User: The target is a phosphohistidine phosphatase from Gammaproteobacteria: MTRELLILRHGKSDWSTGQADFDRPIKNRGKRGAQRIGLWLLQQNLLPDLVLSSPAARAIVTAQKSCKVMGKNAQDIQADPRIYEADSDELIALLQEVPADIHRVMLVGHNPGLEDLLMDLSKDEVPIPEDGKLLATATLARLTVECEWAGVNLGCAQLLSITRGASLPK

The starting design is a 72-residue minibinder: MSEIDRAAAEAGFSPDQAAAYRYLAEERVRDKGDSLADALARLEKVRRDPRRTQLRNRYVDDVDDDVLARLR

Here is the predicted structure of the unmutated complex.
């Protein structure tokens, strides 16, 4: 059984509202970036079987906007507070809990933990873009996981692609 | 916090990046119960791993331009 992990960083934050970090919303362009990612996943036949998200407003709304355009029920998004600004080790432990019969997981969260997770799981050196933004906001990394979920650890995955929502057509 | 500024400079942050990092670290203290030690540990991770230092602005790249301007 081929397993895949989709790592999605939340959309661009809106700092104008004055809300605390947990409640900080995303900008409208961030919502559009999330929608473009979701449409791309549908068009590529890459729908996740499980969607895990940080409950922080910017992450859960990103997940909701992406899932809606994929035709997924928003109630199927699993908000897990352990994802909120988790480091790579915490995210690995969470991935180890994924049921064995799940083929594709989408994980929606925050940097730096998501970038660290991507670099830690990839068996090959991950190329760094010239602008230094490996996982920009509303950016999705797709990896094949070469083990069962319970065995997820350093070097267990191969990076297939990184897709920025901003680079996708409306 | 001059200690954060020193550690940020040693990790390769510009003065503007260090100011943005300090702003975010103070927010984490208020909202997540972080300590000074937590803020310094993150900067030490950057300093010790040159591959991760190539990920310029990873801690501060979501901060809005208006906020960055106010920190200058």
């Amino acid at each position: 059984m081929t397993r895949e992990l989709l790592i999605l960083r939340h959309g661009k934050s809106d700092w104008s509202t004055g809300q605390a970090d947990f409640d900080r919303p995303i900008k409208n362009r961030g919502k559009r970036g999330a929608q473009r990612i979701g449409l791309w996943l549908l068009q590529q036949n890459l729908l996740p079987d499980l969607v895990l998200s940080s409950p922080a407003a910017r992450a859960i709304v990103t997940a909701q906007k992406s899932c809606k355009v994929m035709g997924k029920n928003a109630q199927d998004i699993q908000a897990d507070p352990r994802i909120y600004e988790a480091d790579s080790d915490e995210l690995i432990a969470l991935l180890q809990e994924v049921p064995a019969d799940i083929h594709r997981v989408m994980l929606v969260g925050h940097n730096p933990g998501l970038e660290d997770l991507l670099m830690d799981l990839s068996k090959d050196e991950v190329p760094i873009p010239e602008d230094g933004k490996l996982l920009a906001t509303a950016t999705l990394a797709r990896l094949t996981v070469e083990c069962e979920w319970a065995g997820v650890n350093l070097g267990c995955a191969q990076l297939l692609s990184i897709t920025r929502g901003a680079s996708l057509p409306k | 916090m001059s200690e954060i500024d020193r550690a940020a400079a040693e990790a390769g942050f510009s003065p503007d990046q260090a100011a943005a990092y300090r702003y975010l670290a103070e927010e984490r203290v208020r909202d997540k119960g972080d300590s000074l030690a937590d803020a310094l540990a993150r900067l030490e991770k950057v300093r010790r791993d040159p591959r991760r230092t190539q990920l310029r602005n990873r801690y501060v790249d979501d901060v809005d331009d208006d906020v960055l301007a106010r920190l200058r």

What is the site like?

Advisor: It is largely acidic, with target Asp21, Glu85, Asp87, Glu90, Asp116 and Asp120. The target also offers nonpolar surface at Trp15, Pro112, Met119 and Ile128, and some positive charge, including Arg9. Every complex here is a computed model, and every outcome is a prediction rather than a measurement.

User: What happens with Asp31→Trp, Lys32→Tyr and Asp64→Val in the binder?

Advisor: Asp31 grazes target Ala20 and Asp21, and Lys32 lies against target Tyr84 while forming a salt bridge with Glu85. Asp64 touches target Trp15 and pairs with Lys27. The mutant ranks lower than the start. It cannot be placed reliably on the target, so contacts cannot explain the drop.

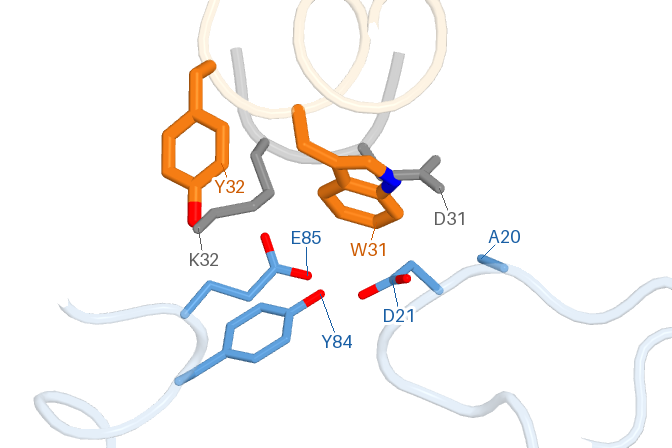
Lys32→Tyr and Asp31→Trp are overlaid on the earlier pose, with old side chains gray, new ones orange, and target Ala20, Asp21, Tyr84 and Glu85 blue. In every panel, a dashed line is a polar contact in that particular model; the text follows the consensus of the predictions, so the two can differ.

User: What about Asp62→Ser?

Advisor: This loop aspartate pairs with target Lys12 and hydrogen-bonds to Ser13 and Trp15. Predicted binding is about the same. The binder shifts, and serine only brushes target Arg9, Asn111 and Pro112, suggesting that the aspartate's polar network is dispensable.

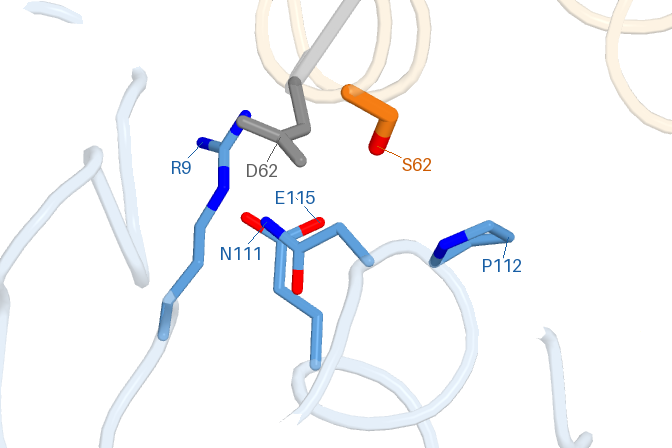
Asp62→Ser is shown in the new pose near target Arg9, Asn111, Pro112 and Glu115.

User: And Arg56→Pro?

Advisor: Arg56 sits in a loop with no lasting target contact. The ranking hardly moves. Proline meets target Gly132, but that small surface probably adds little.

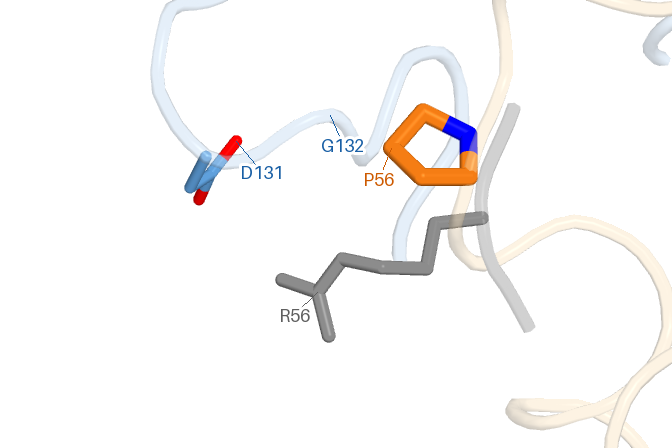
Arg56→Pro appears beside target Asp131 and Gly132.

User: How does Val63→Arg fare?

Advisor: Val63, also in a loop, rests on target Trp15. Predicted affinity is essentially unchanged. The pose shifts, yet arginine still lies against Trp15, so its long side chain may substitute for valine's nonpolar surface.

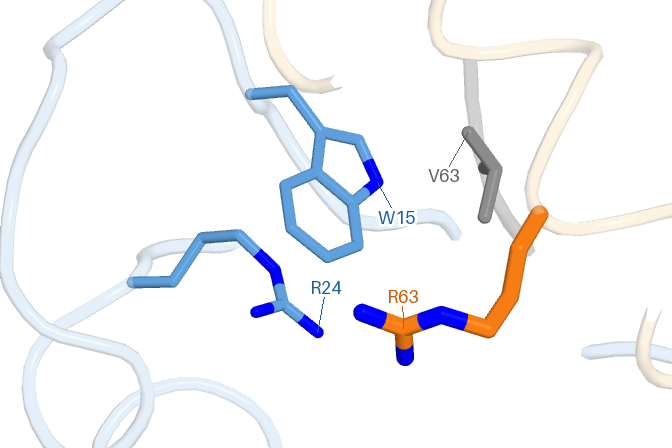
Val63→Arg is drawn with target Trp15 and Arg24.

User: What about Asp31→Asn, Arg51→Lys and Tyr59→Leu together?

Advisor: Asp31 is only just in contact, while Arg51 touches target Met119 and Tyr59 touches target Pro112. This mutant ranks level with the start, which remains the best design so far. In a shifted pose, Lys51 keeps its Met119 contact and reaches target Glu125, Val126 and Ile128. Leu59 only skims Pro112, and Asn31 skims target Tyr84 and Glu85. Gains and losses may cancel.

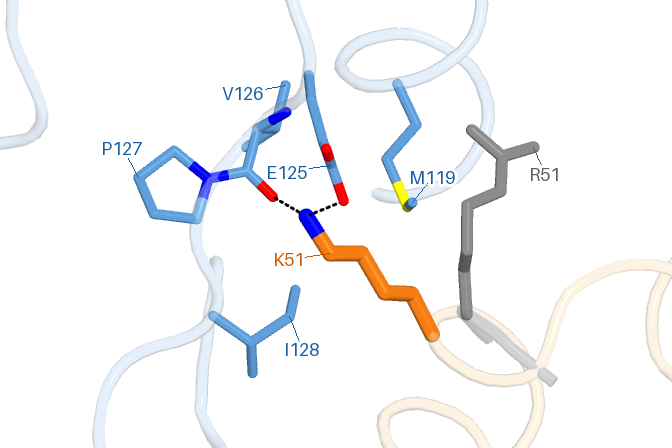
Arg51→Lys is shown with target Met119, Glu125, Val126 and Ile128.

User: What does Glu27→Arg do?

Advisor: Glu27, on helix 2, pairs with target Arg24 but sits near the negative charge of target Asp21. Predicted binding is far stronger, and this becomes the best design so far. The binder shifts, and Arg27 forms salt bridges with target Asp21 and Glu85, while binder Arg28 now pairs with target Glu90. Replacing repulsion with attraction likely outweighs the approach to positively charged target Arg58.

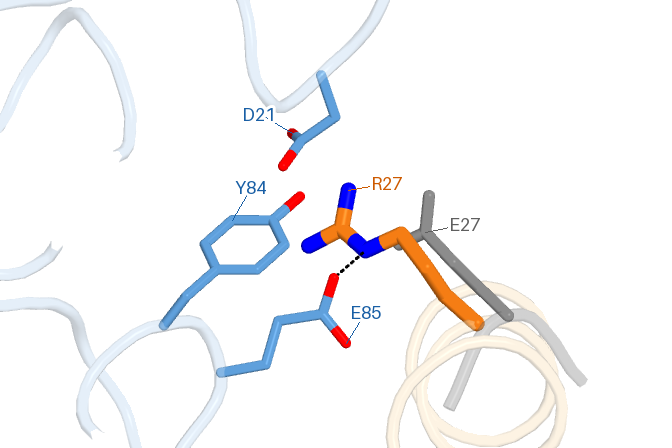
Glu27→Arg is shown in the new pose with target Asp21, Tyr84 and Glu85.

User: And adding Asp65→Pro?

Advisor: Asp65, at the start of helix 5, has no consistent partner on the target. Predicted affinity increases, and the mutation is kept alongside Arg27. Proline settles against target Trp15. Its ring suits both an aromatic face and the first turn of a helix, and either could contribute.

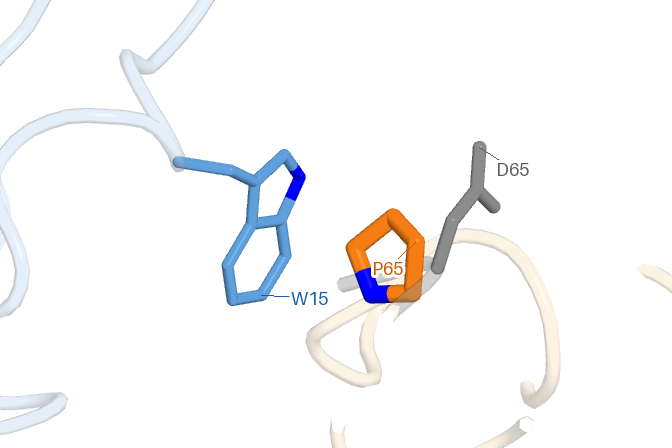
Asp65→Pro appears beside target Trp15.

User: What about Arg42→Tyr?

Advisor: Arg42, on helix 3, forms a salt bridge with target Asp87. The mutant ranks far lower than the best design so far. Tyrosine touches target Asp87 and Pro112, but the pose shifts and binder Arg28 loses its bridge to target Glu90. Positive charge probably helps hold the binder over this acidic patch.

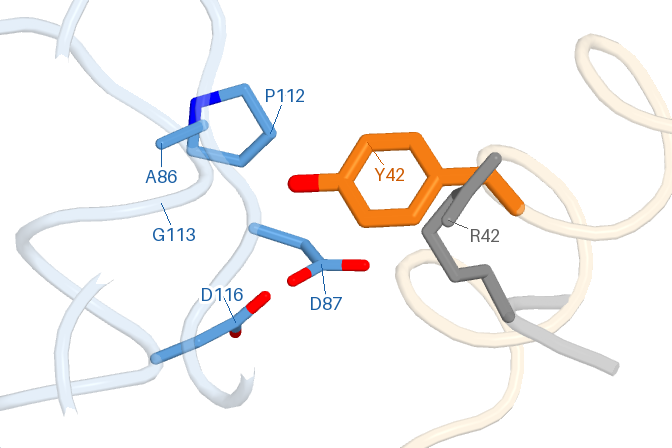
Arg42→Tyr is drawn with target Ala86, Asp87, Pro112 and Asp116.

User: How about Arg27→His, Arg28→Tyr and Asp64→Met?

Advisor: Arg27 bridges target Asp21 and Glu85, Arg28 engages target Glu90 and the Glu85 backbone, and Asp64 touches target Trp15. Predicted binding is much weaker, and no dependable pose emerges. Removing two positive charges that face acids is a plausible cause, though no single mutation can be blamed.

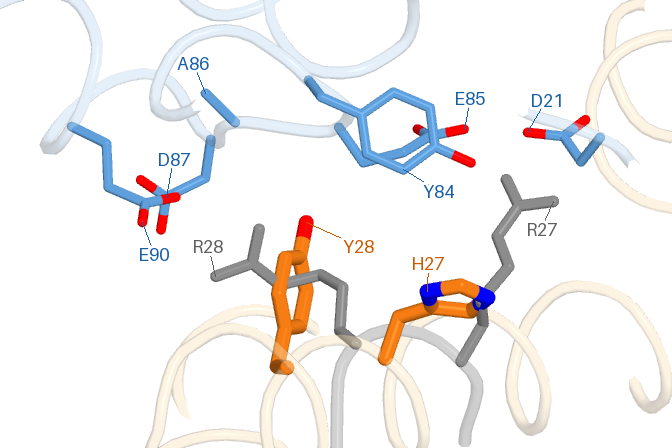
Arg28→Tyr and Arg27→His are shown with target Asp21, Glu85, Asp87 and Glu90.

User: What happens with Arg52→Lys, Asp62→Glu and Asp64→Asn?

Advisor: Arg52, on helix 4, pairs with target Asp116 and Asp120 and touches Met119. Asp62 now pairs with target Arg24, and Asp64 rests on target Trp15. Predicted affinity is higher, so all three mutations carry forward. Lys52 keeps the Asp120 bridge and lies against Asp116 and Met119. Glu62 pairs with target Arg9 and touches Asn111, Asn64 stays on Trp15, and binder Arg51 gains a bridge to target Asp120. Longer reach at 62 or less negative charge at 64 might help, but their effects are not separated.

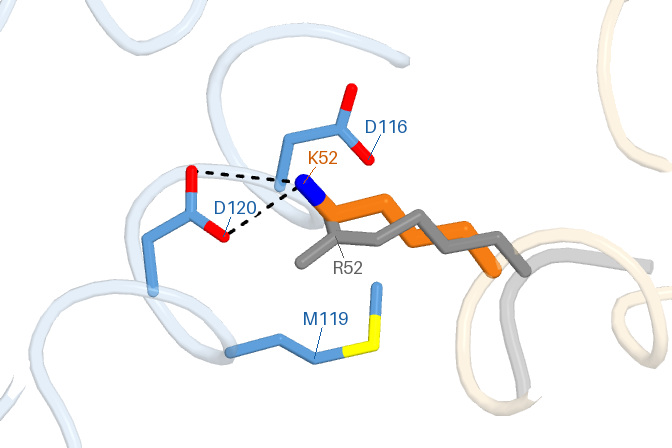
Arg52→Lys appears with target Asp116, Met119 and Asp120.

User: And Glu62→Thr?

Advisor: Glu62 has those contacts with target Arg9 and Asn111. The ranking is about the same, so glutamate stays. Threonine retains the Asn111 contact, and binder Asp61 takes over the Arg9 bridge, which may compensate.

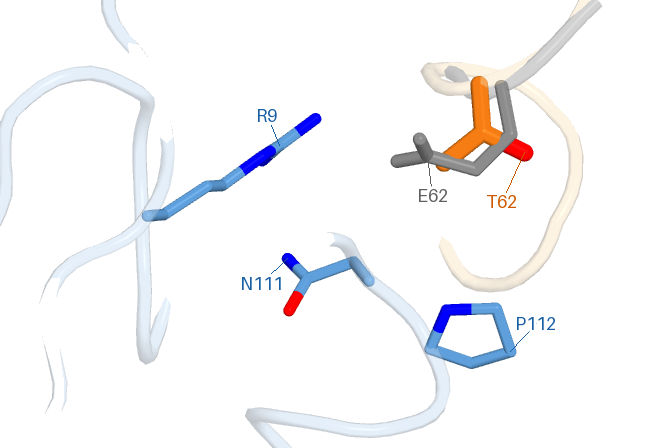
Glu62→Thr is drawn with target Arg9, Asn111 and Pro112.

User: What does Leu55→Lys do?

Advisor: Leu55, in the loop after helix 4, nestles against target Ile128. Predicted affinity decreases sharply. Lysine finds no stable partner, which suggests that this spot needs nonpolar packing even though much of the site is acidic.

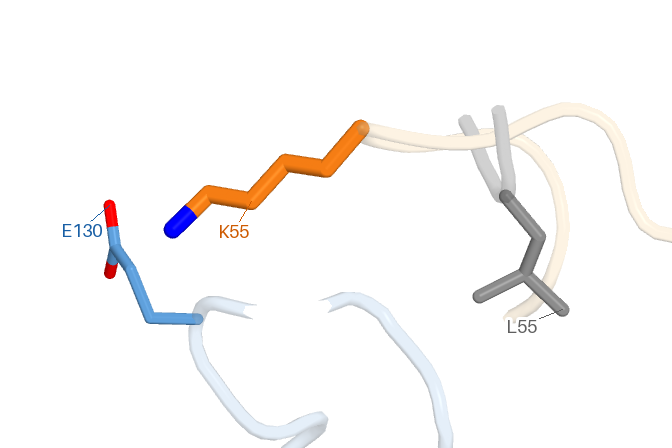
Leu55→Lys is shown in the new pose with target Glu130.

User: What about Asp31→Met, Asp49→Gly and Lys52→His?

Advisor: Asp31 and Asp49 lie near like charges, target Glu85 and Asp120 respectively, while Lys52 bridges to Asp120. The mutant ranks lower. Met31 touches target Tyr84, but neither Gly49 nor His52 holds a contact. Losing the lysine's interactions may outweigh any relief of repulsion, although the other mutations could also be responsible.

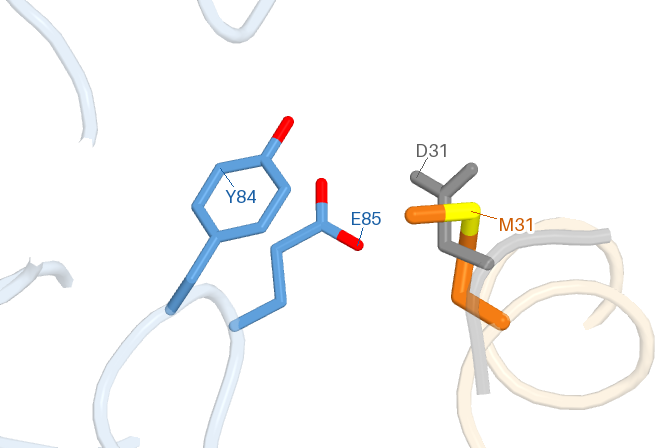
Asp31→Met appears beside target Tyr84 and Glu85.

User: How does Lys32→Tyr fare alone?

Advisor: Lys32, on helix 2, hydrogen-bonds to the backbone of target Arg82 and Tyr84 and lies against Glu85. Predicted binding is weaker. Tyrosine keeps the Tyr84 and Glu85 contacts but loses the bond to Arg82. A flexible, positive side chain probably suits these backbone oxygens better.

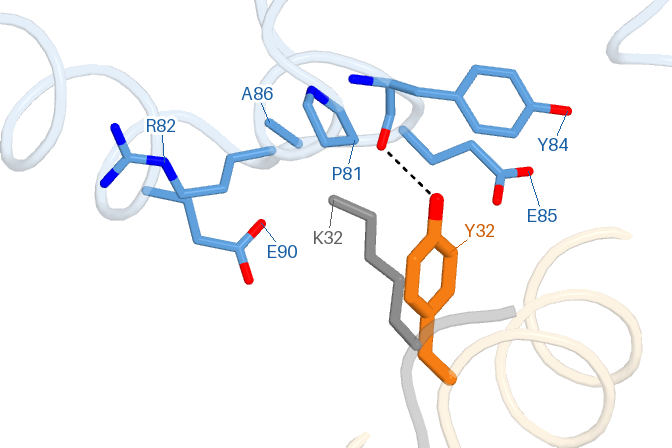
Lys32→Tyr is drawn with target Arg82, Tyr84, Glu85 and their neighbors.

User: And Arg27→Lys?

Advisor: Arg27 pairs with target Asp21 and Glu85. Predicted affinity holds about steady, and arginine stays. Lysine makes both bridges and a hydrogen bond to target Tyr84, so the positive charge seems to matter more than which residue carries it.

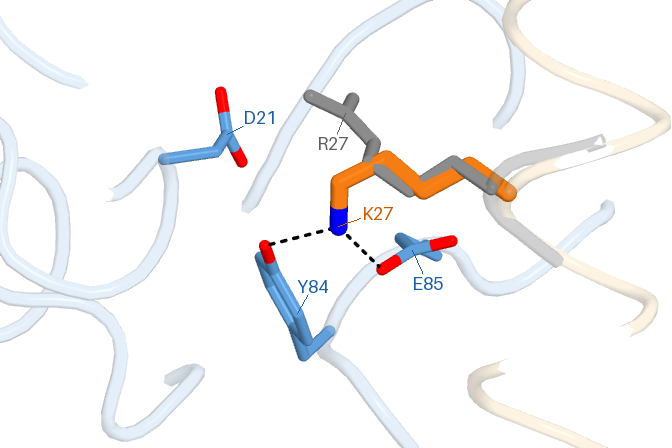
Arg27→Lys is shown with target Asp21, Tyr84 and Glu85.

User: What about Val63→Asp?

Advisor: In the best design so far, Val63 only grazes target Trp15. Predicted affinity is lower. Aspartate contacts Trp15, but the binder shifts and its Arg27 no longer fits closely against target Asp21 and Glu85. Since arginine is tolerated at 63 in the starting design, the trouble may be negative charge in particular.

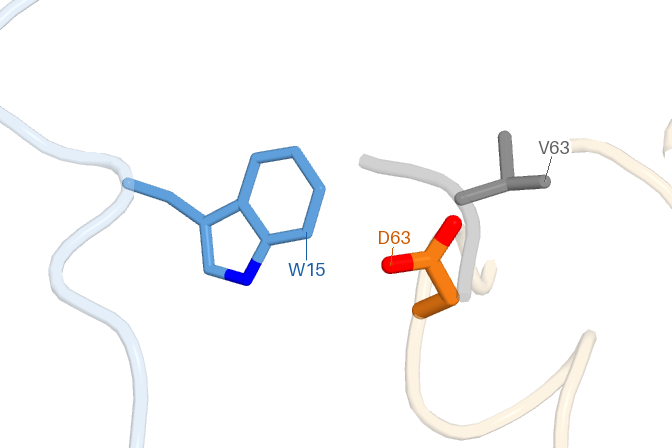
Val63→Asp appears beside target Trp15.

User: What does Asp31→Ser do?

Advisor: Asp31 lies against target Glu85 despite their like charges. The mutant ranks about the same and is not kept. Serine hydrogen-bonds to Glu85, which looks favorable, so the contacts do not explain the lack of gain.

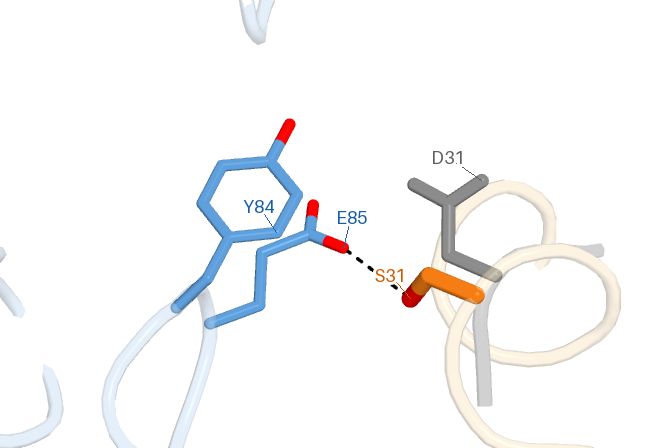
Asp31→Ser is drawn with target Tyr84 and Glu85.

User: Which design ranks highest overall?

Advisor: The one carrying Glu27→Arg, Arg52→Lys, Asp62→Glu, Asp64→Asn and Asp65→Pro. Its predicted binding is far stronger than the start's, and its interface is modeled with confidence.

Its sequence is: MSEIDRAAAEAGFSPDQAAAYRYLAERRVRDKGDSLADALARLEKVRRDPRKTQLRNRYVDEVNPDVLARLR

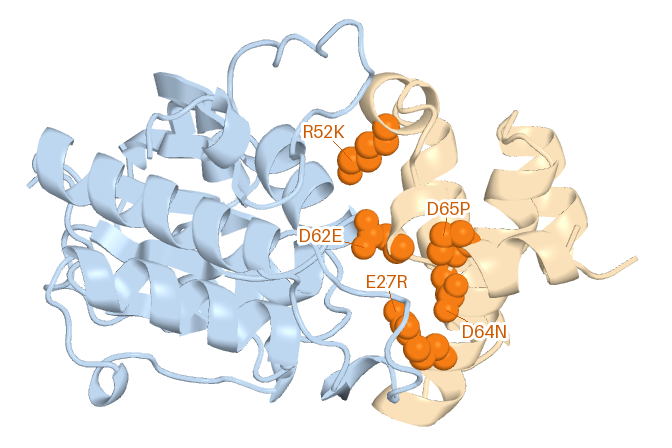
The whole final complex shows the target in pale blue and the binder in pale orange, with side chains that differ from the start as orange spheres.

User: So what does this target want from a binder?

Advisor: The predictions favor positive side chains facing its acids. The clearest case is arginine or lysine at binder position 27, between target Asp21 and Glu85. Arg42 beside target Asp87 and Lys32 against the target backbone are both preferred to tyrosine. Positive residues at binder positions 28, 51 and 52 also pair with target acids, though they are only varied in combinations.

The predictions also favor nonpolar contacts, with Leu55 on target Ile128 and Pro65 on target Trp15. Binder positions 31, 56 and 62 tolerate some change. The things to avoid are an acid at 27 or 63, lysine at 55, and trading away the charge at 32 or 42 for an aromatic ring.